The binder covers a patch of Escherichia coli CpxR, on its response regulatory domain, where helical leucines and a methionine lie among charged side chains and beside several loops. The binder itself is a helical miniprotein of 87 residues.

Target sequence: KILLVDDDRELTSLLKELLEMEGFNVIVAHDGEQALDLLDDSIDLLLLDVMMPKKNGIDTLKALRQTHQTPVIMLTARGSELDRVLGLELGADDYLPKPFNDRELVARIRAIL

Starting binder sequence: SREREARLEGIRHFISWFYQVKKALRRQGPRFTERALERHYRRLLRRLERVRRRFAEVPDAIIEARFRRGRALFLKLREEVRRVAAQ

All structures and effects on binding here are computed from predicted models of the interface, not measured. Each mutant is made from the best binder so far, the incumbent, and compared with it.

What happens with Y to Q at position 19, where the binder's first helix rests a tyrosine against target L11, K98, P99 and F100?

Result: The modelled interaction gets much stronger, and this mutant becomes the incumbent. Q19 stays against target P99 and F100 and hydrogen bonds to the F100 backbone, suggesting that an amide suits this loop better than a bulky ring. Binder R12 also gains a salt bridge to target E22.

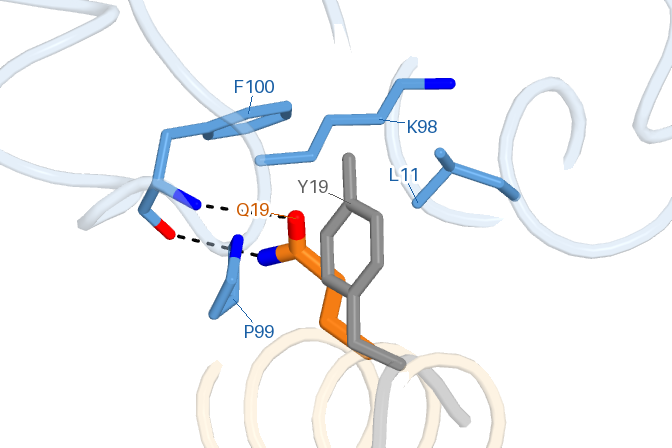
Y to Q at position 19, with the old side chain gray, the new one orange, and target L11, K98, P99 and F100 blue. The close-ups each come from a single predicted structure, whose polar contacts are dashed; some don't hold up in repeat predictions, and the text doesn't count them.

Binder F18 touches target D8, E10, L11 and L14, and binder K23 touches target P99. How do F to Y at position 18 and K to D at position 23 fare together?

Result: The mutant is predicted to bind better, and both mutations are kept. Y18 retains the ring's contacts and adds a hydrogen bond to target D8, while D23 forms a salt bridge with target R78. Either polar pairing could explain the gain.

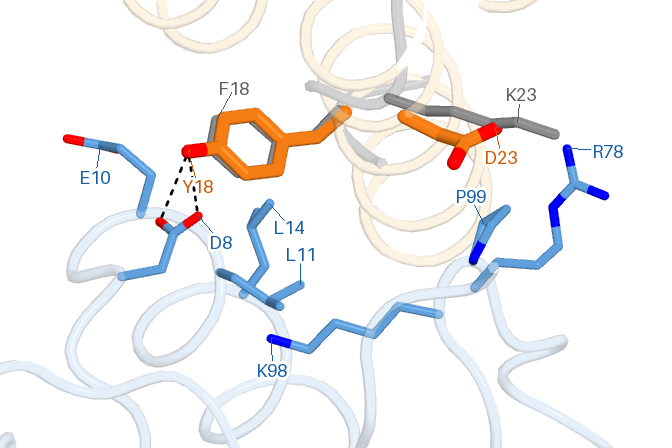
F to Y at position 18 and K to D at position 23, with target D8, E10, R78 and P99.

What follows from R to Y at position 7 with R to N at position 12? Binder R7 leans on target M21, while binder R12 lies against target R103 and forms salt bridges with target E22 and D102.

Result: The modelled interface deteriorates sharply. Y7 hardly reaches target M21, and N12 only touches target D102. Losing the salt bridges is a likely cause, though neither mutation is tested alone.

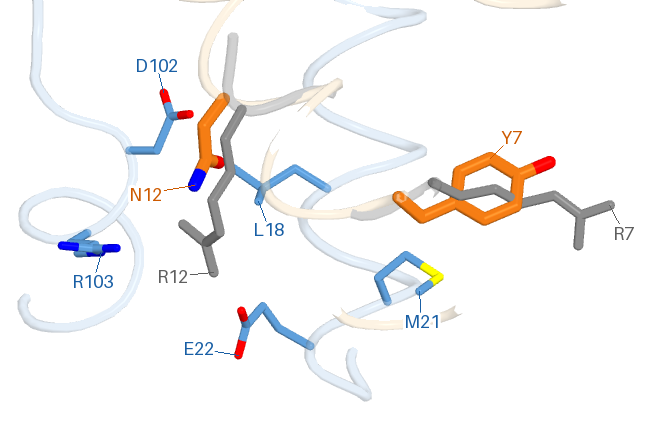
R to Y at position 7 and R to N at position 12, with target M21, E22, D102 and R103.

Binder Q19 bonds to the target F100 backbone, L25 has no stable target partner, and R69, on the binder's third helix, bonds to target S13 and E17. What of Q to M at position 19, L to M at position 25 and R to Q at position 69?

Result: Predicted binding is about the same, so the incumbent stays. M19 touches target L11, P99 and F100 without the hydrogen bond, M25 finds no partner, and Q69 merely grazes target L14. The contacts do not explain why the lost bonds cost so little.

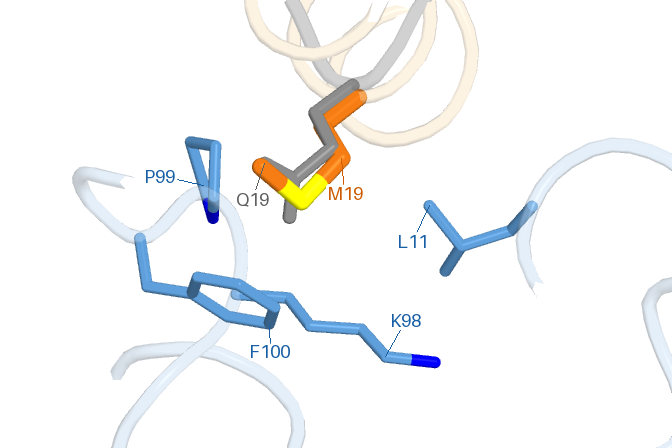
Q to M at position 19, with target L11, K98, P99 and F100.

How does the binder respond to I to H at position 11 and Q to W at position 19? The isoleucine sits against target E17 and L18, and the glutamine against target L11, P99 and F100.

Result: This mutant is expected to be a much weaker binder. H11 touches target L14 and M21 and hydrogen bonds to target E17, but W19 lacks the bond to target F100, and binder R12 loses its bridge to target E22. A polar ring among leucines, excess bulk at the loop, or both may be responsible.

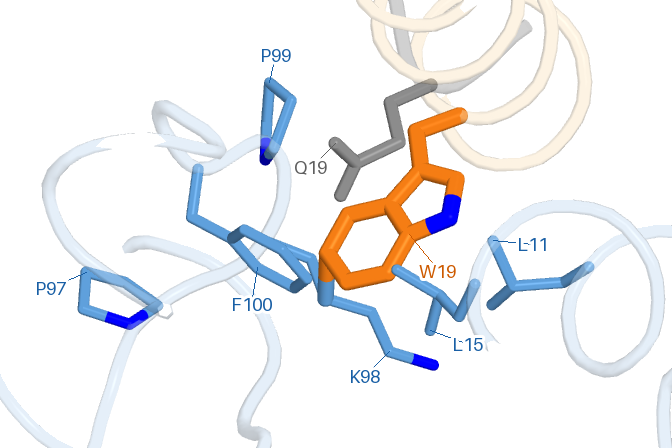
Q to W at position 19, with target L11, L15 and P97 through F100.

What does Q to M at position 19 do alone, replacing the amide that bonds to the target F100 backbone?

Result: The mutation is computed to be unfavorable. Methionine keeps the same neighbors but cannot make that bond, which probably accounts for the decline, although binder R69 also loses its bond to target S13. The accompanying mutations may have offset this cost earlier.

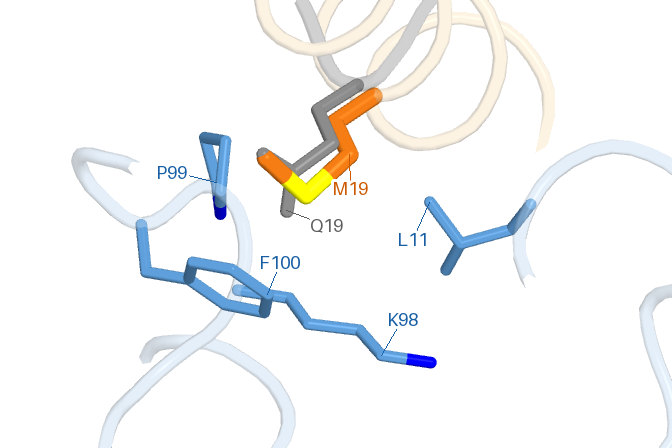
Q to M at position 19, beside target L11, P99 and F100.

Near the start of the first helix, binder R4 hydrogen bonds to the backbone of target M21. What is the effect of R to M at position 4?

Result: The modelled interaction is essentially unchanged, and the incumbent stands. M4 only brushes target M21, and binder R7 and L8 lose contact with it, so this edge of the interface seems to contribute little.

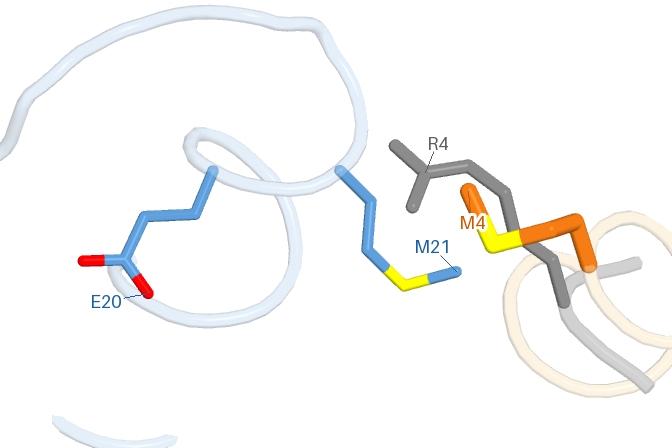
R to M at position 4, with target E20 and M21.

What about R to L at position 4, I to F at position 11 and R to K at position 12? The old residues respectively bond to target M21, touch target E17 and L18, and bridge to target E22 and D102.

Result: The mutant is predicted to bind far worse. L4 touches target M21, F11 spreads across target L14, E17, L18 and M21, and K12 touches target D102 without either salt bridge. Lysine may lack arginine's reach and bonding geometry, and phenylalanine may crowd its site, since binder F14 loses contact with target L14.

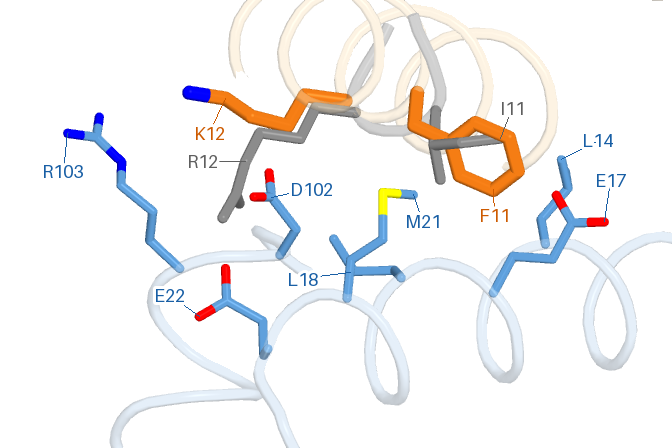
I to F at position 11 and R to K at position 12, with target L14, L18, E22 and D102.

Binder I11 meets target E17 and L18, binder F14 meets target L14, and binder R26 sits near the similarly charged target R78. How do I to D at position 11, F to V at position 14 and R to Y at position 26 compare?

Result: The modelled interaction gets weaker. V14 still touches target L14 and Y26 hydrogen bonds to target R78, but D11 leaves target L18 and puts a negative charge beside target E17. That repulsion plausibly contributes.

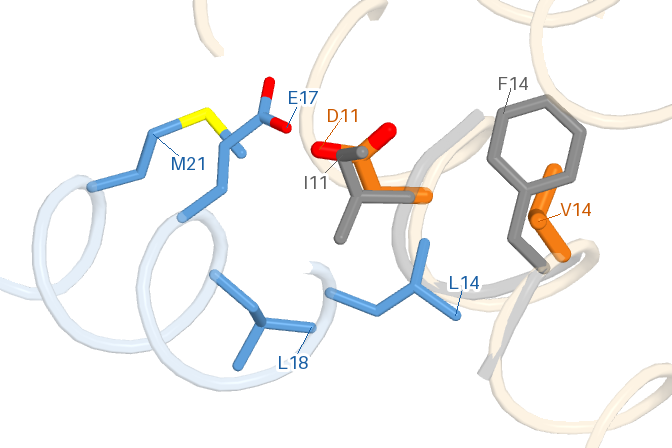
I to D at position 11 and F to V at position 14, with target L14, E17, L18 and M21.

What does I to A at position 11 do by itself, at the contact with target E17 and L18?

Result: A weaker binder is expected. A11 reaches only target L18, suggesting that a methyl group is too small to fill this site.

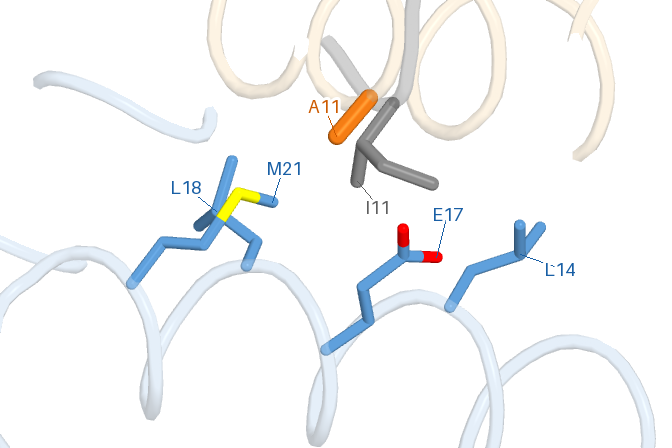
I to A at position 11, with target L14, E17, L18 and M21.

Binder R7 and L8 flank target M21, and binder R27 lies near target R78. What comes of R to Q at position 7, L to Y at position 8 and R to Q at position 27?

Result: The modelled interface holds roughly level, and none is kept. Q7 still touches target M21, and Q27 scarcely meets target R78. Y8 hydrogen bonds to target E22 and R103 while binder R12 loses its bridge to that glutamate, so gains and losses may cancel.

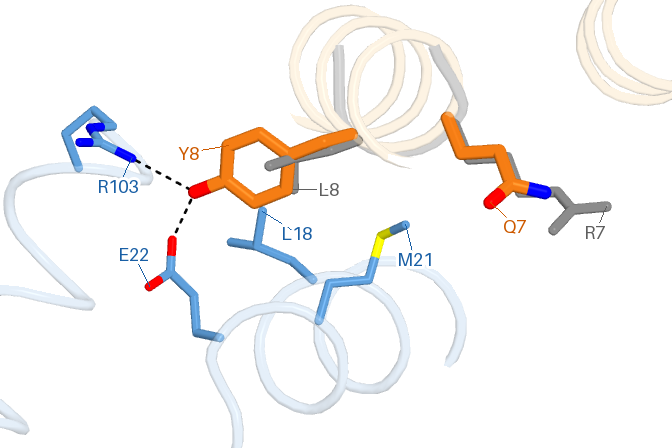
R to Q at position 7 and L to Y at position 8, with target L18, M21, E22 and R103.

How do I to V at position 11, R to K at position 69 and A to Y at position 72 fare? The isoleucine touches target E17 and L18, the arginine bonds to target S13 and E17, and the third-helix alanine makes no lasting contact.

Result: The modelled interface improves slightly, making this the incumbent. V11 fits against target L14, E17 and L18. Target E10 gains a salt bridge from K69 and a hydrogen bond from Y72. Any of these could supply the small gain.

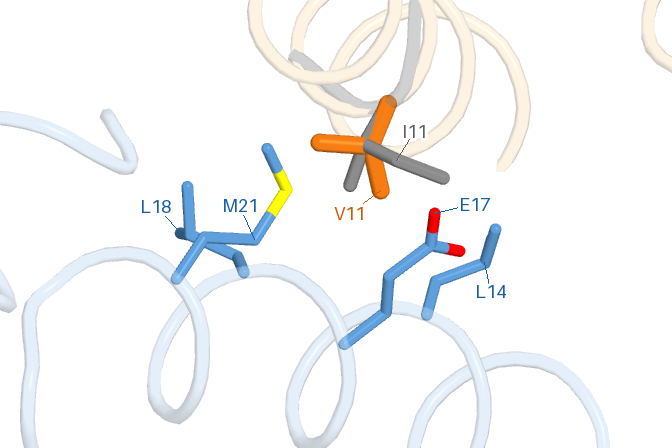
I to V at position 11, with target L14, E17, L18 and M21.

With valine against target L14, E17 and L18, what does V to L at position 11 do?

Result: The mutant is predicted to bind worse. The leucine touches the same residues, though binder L8 loses target M21. The contacts say little, but the site may prefer a side chain that branches close to the backbone, as valine and isoleucine do.

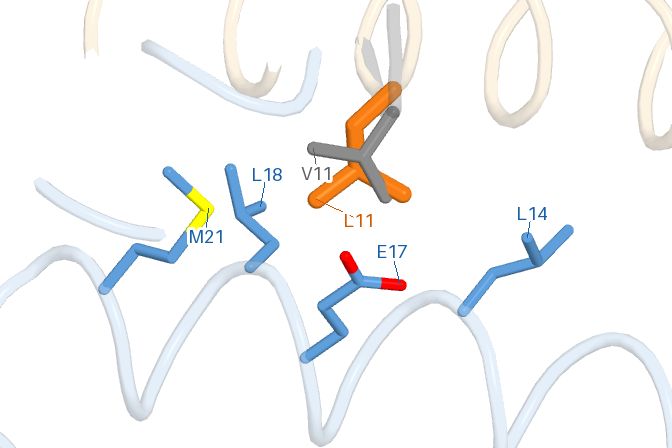
V to L at position 11, with target L14, E17, L18 and M21.

Binder R4 bonds to the target M21 backbone, while binder W17 has no consistent target contact. What happens with R to M at position 4 and W to F at position 17?

Result: Computed binding hardly moves, and the incumbent remains. M4 skims target M21, F17 finds no partner, and binder K69 loses its bridge to target E10. Position 4 again appears tolerant.

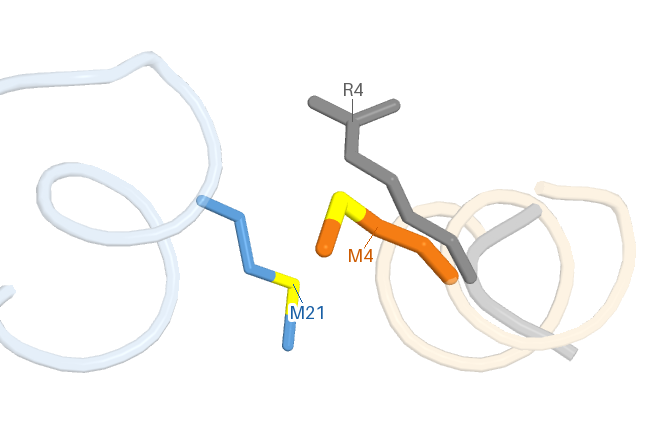
R to M at position 4, with target M21.

The best design overall carries V11, Y18, Q19, D23, K69 and Y72, and is predicted to bind far better than the start, with a confidently modelled interface.

Final binder sequence: SREREARLEGVRHFISWYQQVKDALRRQGPRFTERALERHYRRLLRRLERVRRRFAEVPDAIIEARFRKGRYLFLKLREEVRRVAAQ

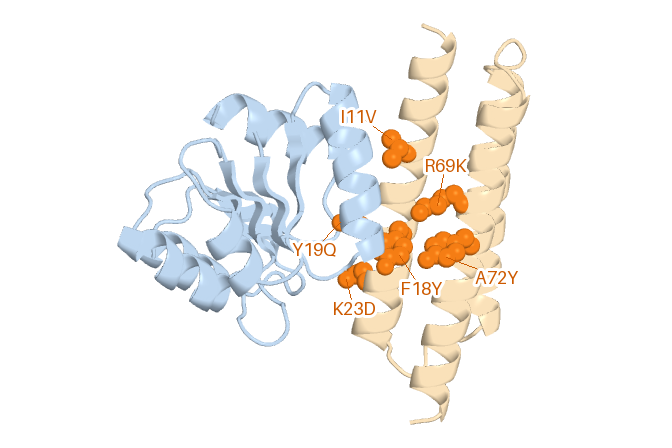
The final complex, with the target pale blue, the binder pale orange, and side chains that differ from the start as orange spheres.

The predictions favor a first helix that covers the target's leucines with nonpolar side chains, such as binder F14 and I15, and makes polar bonds around them. The clearest preferences are glutamine at position 19, bonding to the target F100 backbone, and valine or isoleucine at position 11. Evidence from combined mutations also supports arginine at position 12 for target E22 and D102, and tyrosine at position 18 for target D8 together with aspartate at position 23, although the latter's salt bridge is absent from the final model. Third-helix bonds to target E10 may add a little, while the edge near target M21 looks forgiving.

The predictions disfavor tyrosine or a lone change to methionine at position 19, and alanine or leucine at position 11. Less certainly, they argue against tryptophan at position 19, rings or negative charge at position 11, and any substitute at position 12 that gives up its salt bridges.